Student: The target is a DUF5655 domain-containing protein from unclassified Bacteroidota: MIKAYFNNINEVISSFASIIKRFTKTEKTYSIQKGYIKGEIVFNDDSTLSFMELKDISEKQKIKYRYHFMNNENSLIFRYDNAEHYHEISTFPHHKHLTNNIVESLEPELIDIMIEIYKTRYK

The starting antibody Fv, numbered sequentially along each chain, is: VH: EVQLVQSGGGLVKPGGSLRLSCAASGIDEGFLLDSWVRQAPGKGLEWVSVIAVAGSTNYADSVKGRFTISRDNSKNTLYLQMNSLRAEDTAVYYCARRVFKRRKGKSEYYWGQGTLVTVSS VL: DIQMTQSPSSLSASVGDRVTITCRASQSEDIILNWYQQKPGKAPKLLIYATDVLQSGVPSRFSGSGSETEFTLTISSLHPDDFATYYCQQSNFNPRYTFGQGTKVEIK

Here is the predicted structure of the unmutated complex.
């Protein structure tokens, strides 16, 4: 079950292969339902996405996630995470960092992140 | 509730052209990977082409340069333009479309019912 | 390109038999391996994806296993509805797909 979830992450990455220069990925399985995945994707323009997910398939939301996107100079473009720092936003604990502010966001999937990157930098 | 409706098949002479269509309904999210798979009479399944969500394409060597896969996202429709058709292209053509389901972070797989292409003098 | 070789190409079996179909890849790249069932005049039906994950609505008598270059579909106890042709299918990162040649399971 968690192995199918990790395979789905691989399929998402593969579906954007045309804009990816290289990537690395590490998986850890804690049970048939729970695991951890971490990766780094370098895009053709040398921007990077670092991501991690702590996932339990029995839960509706990811326990923990971070999607951190930087330009070719390692400056933040955006970050999505669910760290419990911004209790006042309506989407708590989910939020998005931009260069200079924090905005509301729903919990993303990796495909949502990849679509955002594709649309803003390659389309 | 997702439905794929295929159209555009038929009889055509060698050297001719056809365009196959695969329209989707019941979709509230995007397609991840879209492909065409064919099956000649009495034969096995053969992959033909794929188009990824980012727009990159790949083709089987047997059709490269003659077939073009494309997609119109405004119509949720996948196409296969087939040119310079040969007798060995005679087959039932299936569209196979993967939809990403947000809640589970999983792809779901849908197949059309197939459309027959016959290339014959 | 990765070649997928299925064995056997056909087999005869009785209801209740255990059936095993093997699929071998020509290379040991990162392979996503799926299994399909097809009946005459019908589109293929996905049974198993990612080597061993059962598709929703598929009976638990179907199971998959394998790694690297060798993969197996097992039907633990054959039912009348299981007489069909079975295909393995791989995809790689870039993506390209390859089907095995198929295994026809016939009633004995």
């Amino acid at each position: 079950m968690i192995k199918a979830y990790f395979n789905n992450i691989n399929e998402v990455i593969s579906s954007f292969a045309s804009i990816i220069k290289r990537f690395t990925k590490t998986e850890k399985t804690y049970s048939i339902q729970k695991g951890y995945i971490k990766g780094e994707i370098v895009f053709n323009d040398d921007s990077t996405l670092s991501f991690m997910e702590l996932k339990d398939i029995s839960e509706k939301q990811k326990i923990k996630y971070r999607y951190h996107f930087m330009n070719n100079e390692n400056s933040l473009i955006f970050r999505y995470d669910n760290a419990e720092h911004y209790h006042e936003i309506s989407t708590f604990p989910h939020h998005k960092h931009l260069t200079n502010n924090i905005v509301e966001s729903l919990e993303p999937e990796l495909i949502d992140i990849m679509i955002e990157i594709y649309k803003t930098r390659y389309k | 509730e997702v439905q794929l409706v295929q159209s555009g098949g038929g009889l055509v002479k060698p050297g001719g052209s056809l365009r196959l269509s695969c329209a989707a309904s019941g979709i509230d999210e995007g397609f991840l990977l879209d492909s065409w798979v064919r099956q000649a009479p009495g034969k096995g399944l053969e992959w033909v082409s794929v188009i990824a969500v980012a727009g990159s394409t790949n083709y089987a060597d047997s059709v490269k340069g003659r077939f073009t896969i494309s997609r119109d996202n405004s119509k949720n429709t996948l196409y296969l333009q087939m040119n310079s058709l040969r007798a060995e292209d005679t087959a039932v053509y299936y569209c196979a479309r993967r939809v990403f389901k947000r809640r589970k972070g999983k792809s779901e797989y849908y197949w059309g019912q197939g459309t027959l292409v016959t290339v014959s003098s | 390109d990765i070649q997928m070789t299925q064995s056997p190409s056909s087999l005869s079996a009785s209801v209740g038999d255990r059936v095993t179909i093997t699929c071998r890849a020509s290379q040991s790249e990162d392979i996503i391996l799926n299994w399909y069932q097809q009946k005459p005049g019908k589109a293929p039906k996905l049974l198993i994806y990612a080597t061993d994950v059962l598709q929703s609505g598929v009976p638990s008598r179907f199971s998959g296993s394998g790694s690297e270059t060798e993969f197996t579909l097992t039907i633990s106890s054959l039912h009348p509805d299981d007489f069909a042709t079975y295909y393995c299918q791989q995809s790689n990162f870039n993506p390209r797909y390859t089907f095995g040649q198929g295994t026809k399971v016939e009633i004995k």

How does it sit?

Tutor: It lies along a largely helical surface. VH Leu32, Leu33, Ala52 and Val53 gather around target Ser15, while VH Arg98, Ser107 and Tyr109 engage target Glu11. VL Phe93 covers a patch including target Ile13 and Phe23. Salt bridges join VH Arg102 to target Asp112 and VL Asp52 to target Lys3. All structures and binding effects here are computed and would need confirming by experiment.

Student: What does VL P95F do?

Tutor: Computed binding goes down sharply. The proline only grazes target Ser14, and with phenylalanine the antibody cannot be placed reliably. The ring may be too bulky, or CDR-L3 may need proline's rigidity.

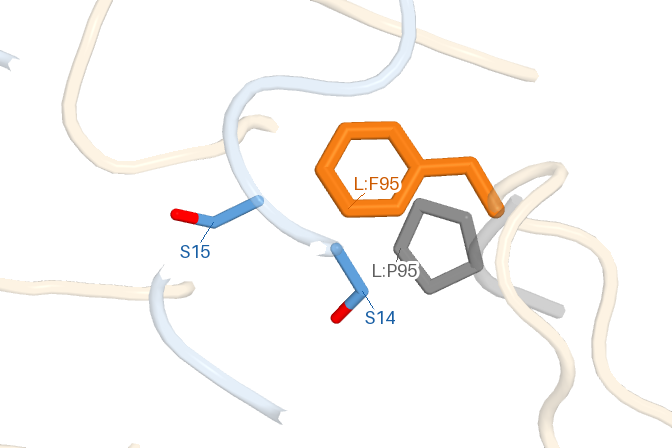
VL P95F near target Ser14 and Ser15, with the old side chain gray, the new one orange and target residues blue. The close-ups each come from a single predicted structure, whose polar contacts are dashed; the discussion ignores those that don't recur across predictions.

Student: And VH V53L + VL F93R?

Tutor: Predicted binding is reduced. The valine meets target Ser15 and Phe16, and the phenylalanine covers mostly hydrophobic residues. Charged arginine plausibly suits that patch poorly, but there is no dependable pose, and either change could be responsible.

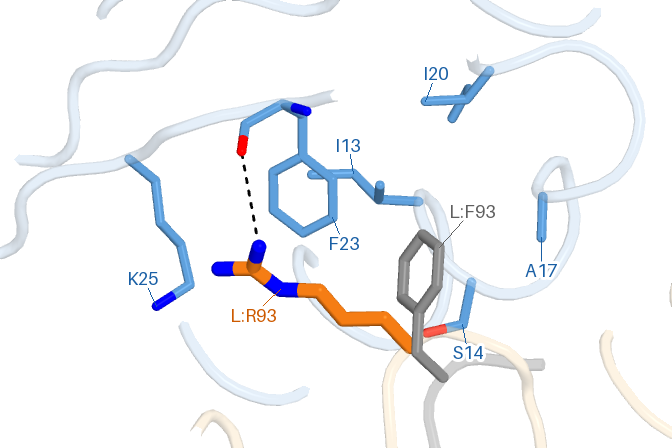
VL F93R beside target Ile13, Ala17, Ile20 and Phe23.

Student: What about VH L32I + VL P95D?

Tutor: The modelled interaction gets much weaker. The leucine rests against target Val12, Ser15 and Ile111; the mutant's contacts are uncertain. Branching nearer the backbone might spoil that fit, or losing proline might loosen CDR-L3.

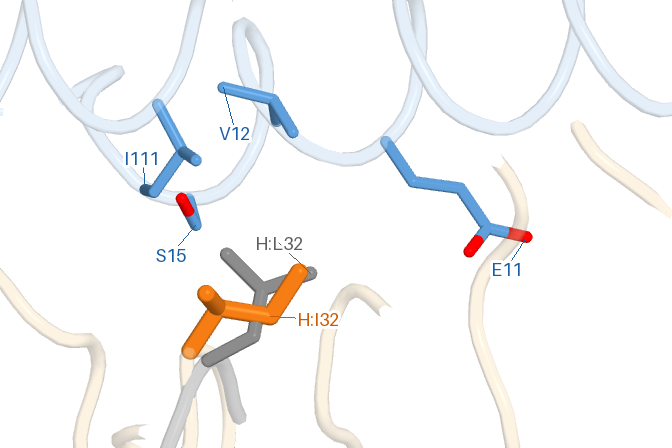
VH L32I with target Val12, Ser15 and Ile111.

Student: How does VH F100P + VL V53S fare?

Tutor: Computed binding goes down. Proline keeps phenylalanine's contact with target Ile111 but not with Asn8 or Val12. Serine only brushes target Ala4, where valine packs, and the salt bridge to target Lys3 disappears. Both sites seem to lose grip.

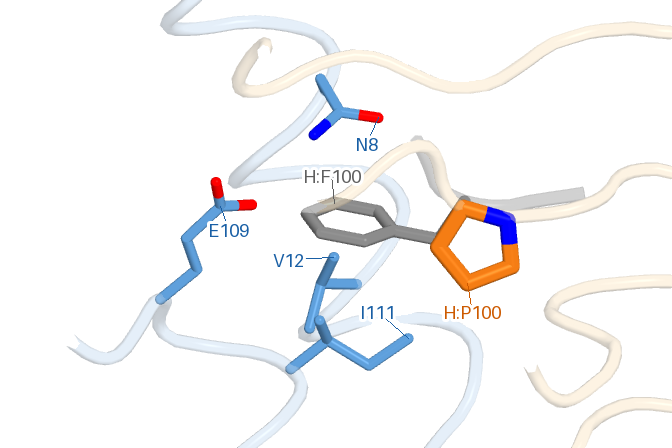
VH F100P near target Asn8, Val12 and Ile111.

Student: What happens with VL I32L?

Tutor: Predicted binding is greatly reduced. Isoleucine scarcely reaches target Asn7 and Glu11, and the mutant has no trustworthy pose, so the contacts don't explain the drop.

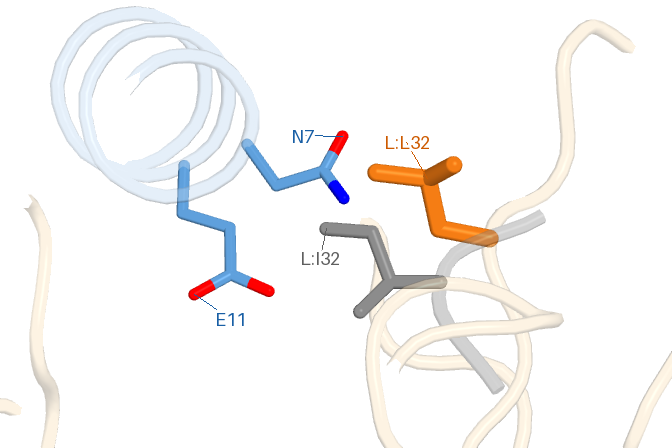
VL I32L beside target Asn7 and Glu11.

Student: And VH L32K + VL N92P?

Tutor: This mutant's modelled interaction is far weaker, with no clear placement. Lysine would bring charge against hydrophobic target Val12 and Ile111. Proline, replacing an asparagine that skims target Ser14, could distort the loop beside VL Phe93.

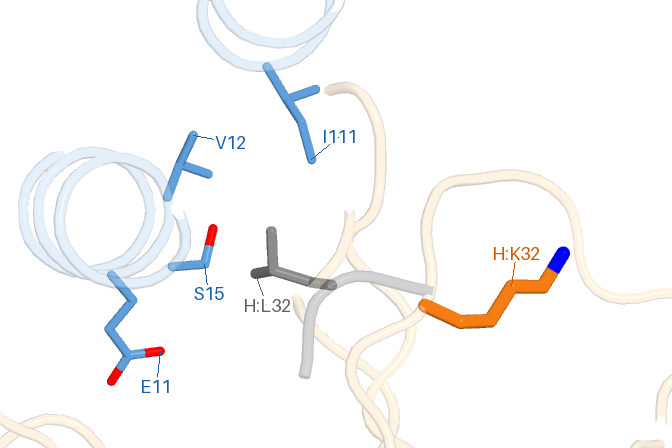
VH L32K with target Glu11, Val12 and Ile111.

Student: What does VH F100N do?

Tutor: Predicted binding is improved, making this the running best. Asparagine still meets target Ile111, gives up Val12, and hydrogen-bonds to Asn8, whose amide probably prefers a polar partner. Elsewhere, VH Val53 and Ala54 gain backbone hydrogen bonds with target Ser15, although VH Leu32 loses target Ile111 and VH Ala54 loses its bond to target Tyr118.

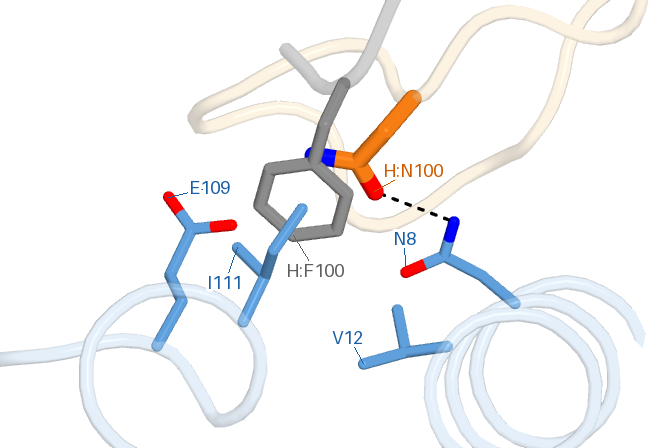
VH F100N near target Asn8, Val12 and Ile111.

Student: From there, what about VH N100P + K104R?

Tutor: Computed binding falls steeply. Proline retains target Ile111 but cannot supply the hydrogen bond to Asn8. Arginine, replacing a lysine without steady contacts, merely grazes target Tyr5. VH Tyr109 also loses its bond to target Asn7, so thinner hydrogen bonding may contribute.

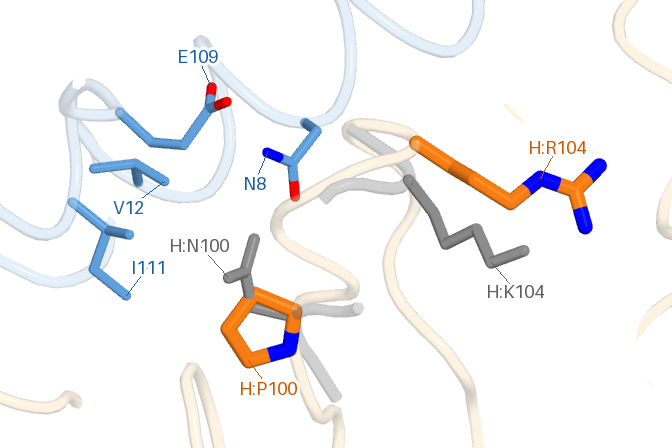
VH N100P + K104R with target Asn8 and Ile111.

Student: And VH Y109G + VL P95N?

Tutor: The modelled interaction becomes much weaker, and no convincing pose emerges. Glycine removes the side chain that hydrogen-bonds to target Asn7 and Glu11, while asparagine replaces the proline near Ser14. Both could also make their loops floppier.

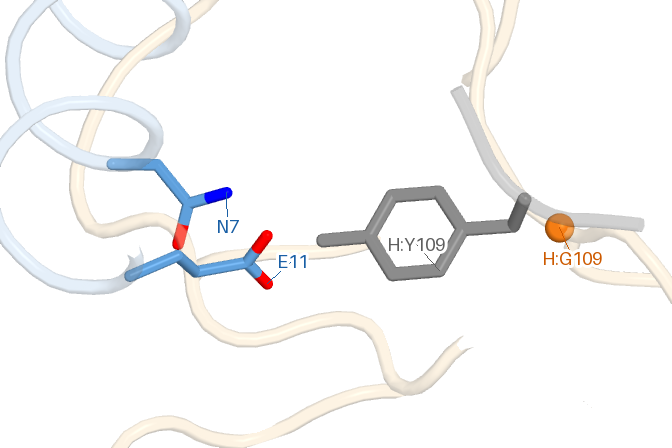
VH Y109G, laid onto the earlier design's pose, near target Asn7 and Glu11.

Student: How about VH G30E + R103A?

Tutor: Computed binding goes up, and both changes join the running best. Glutamate reaches target Ile111 where glycine has no steady contact, though it sits near negatively charged Asp112. Alanine loses arginine's backbone hydrogen bond to target Glu109, and the backbone bonds to target Ser15 go too. The new packing may help, but the contacts don't fully explain the gain.

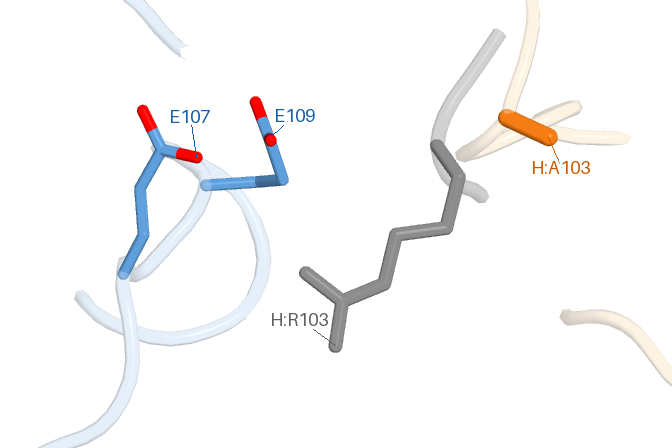
VH R103A beside target Glu107 and Glu109.

Student: What comes of VH S56T + G105F?

Tutor: Predicted binding is much reduced. Both original residues touch the target only lightly, whereas threonine hydrogen-bonds to target Ser18 and phenylalanine lies against Tyr5 and Glu109. However, VH Tyr109 loses target Asn7 and VL Val53 loses target Lys3. Perhaps CDR-H3 needs glycine's backbone freedom more than extra contacts.

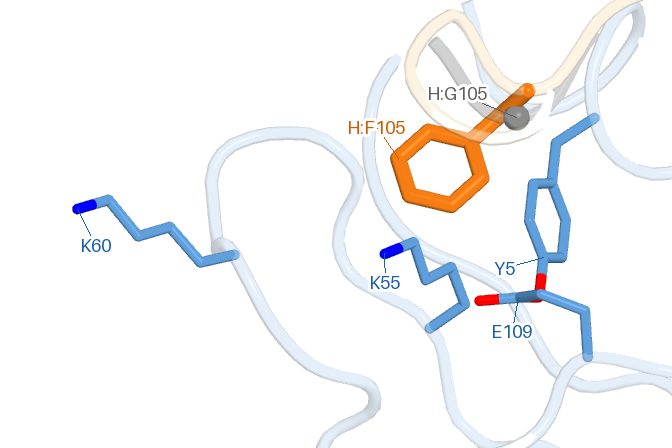
VH G105F with target Tyr5 and Glu109.

Student: And VH V53I + S56L?

Tutor: The modelled interaction gets stronger, so this becomes the running best. Isoleucine keeps valine's contact with target Phe16 and adds Ser15. Leucine settles against target Ala17 and Ser18, where serine only skims Ser18. VH Ala54 regains its backbone bond with target Ser15, though VL Phe93 loses target Ala17 and Ile20. Together, the larger hydrophobic side chains probably cover this helical surface better.

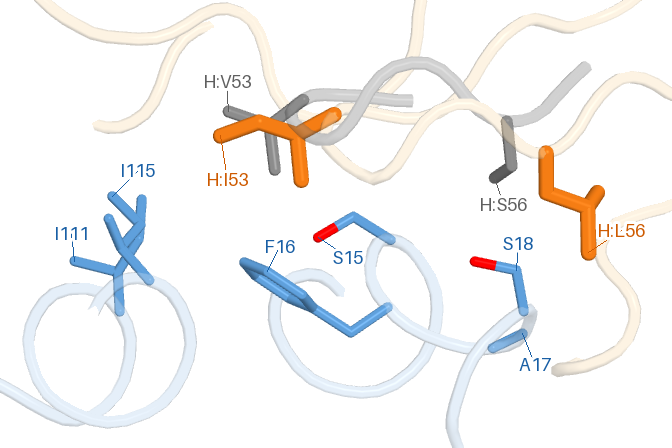
VH V53I + S56L along target Ser15, Phe16, Ala17 and Ser18.

Student: What does VH S107I + Y109F do?

Tutor: It sends computed binding far down. Both changes remove hydroxyls that bond to target Glu11. Isoleucine touches target Asn8 without serine's hydrogen bond, and phenylalanine finds no lasting contact. This polar patch apparently needs hydrogen-bond donors.

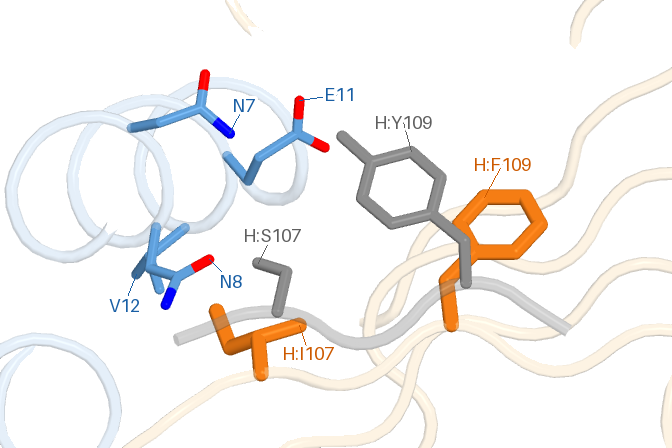
VH S107I + Y109F near target Asn7, Asn8 and Glu11.

Student: What about VH S107R + VL F93L?

Tutor: Predicted binding is sharply reduced. Arginine still bonds to target Asn8 and forms a salt bridge with Glu11, but leucine loses the ring's contacts with target Ile13 and Phe23. The pose shifts, and VH Ala54 loses its bonds to target Ser15 and Tyr118. Arginine's bulk, the missing ring or both could be responsible.

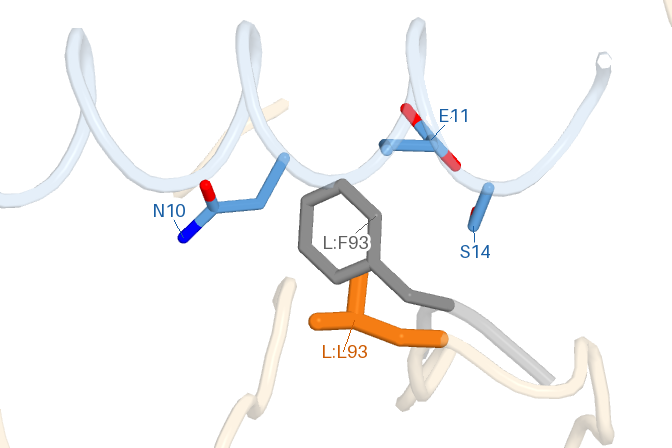
VL F93L with target Asn10, Glu11 and Ser14, the old binder laid onto the new pose.

Student: And VH Y109P + VL P95L?

Tutor: The modelled interaction is far weaker. Proline forfeits tyrosine's bond to target Glu11, while leucine, like the proline it replaces, only brushes target Ser14. Packing is also lost at target Ile111 and Ala17, and new backbone bonds to target Asn8 evidently don't compensate.

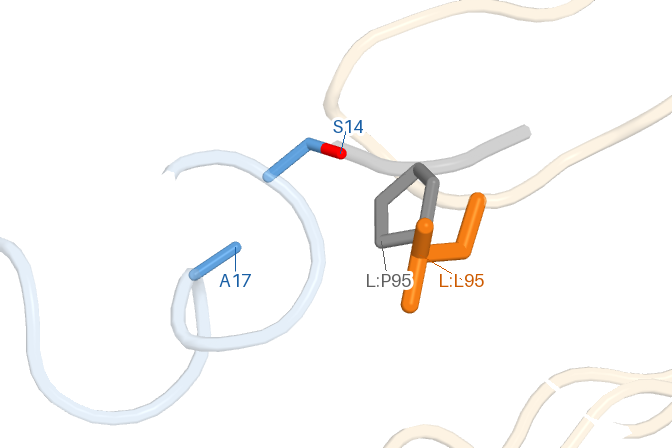
VL P95L beside target Ser14 and Ala17.

Student: Which design is best overall?

Tutor: The one carrying VH G30E + V53I + S56L + F100N + R103A, with predicted binding greatly improved over the start and a confidently modelled interface: VH: EVQLVQSGGGLVKPGGSLRLSCAASGIDEEFLLDSWVRQAPGKGLEWVSVIAIAGLTNYADSVKGRFTISRDNSKNTLYLQMNSLRAEDTAVYYCARRVNKRAKGKSEYYWGQGTLVTVSS VL: DIQMTQSPSSLSASVGDRVTITCRASQSEDIILNWYQQKPGKAPKLLIYATDVLQSGVPSRFSGSGSETEFTLTISSLHPDDFATYYCQQSNFNPRYTFGQGTKVEIK

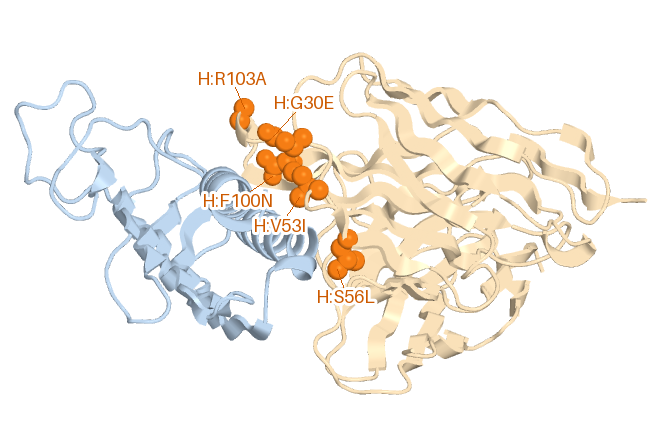
The final complex, with the target pale blue, the binder pale orange and side chains differing from the start as orange spheres.

Student: So what does this target want from a binder?

Tutor: The predictions favor polar partners for target Asn8 and Glu11: an amide at VH 100, hydroxyls at VH 107 and 109, and the charge of VH Arg98, which no mutant tests. Around target Val12 and Ser15 through Ser18, they favor aliphatic packing from VH Leu32, Ile53 and Leu56, with aromatic VL Phe93 against target Ile13 and Phe23. Salt bridges to target Lys3 and Asp112 complete the interface.

They also favor keeping VL Ile32, VL Pro95 and probably VH Gly105, despite their light contacts. They disfavor stripping the hydroxyls around target Glu11, putting charge at VH 32 or VL 93, and placing proline at VH 100 or 109. Most of these preferences come from paired changes, so each residue's share remains uncertain.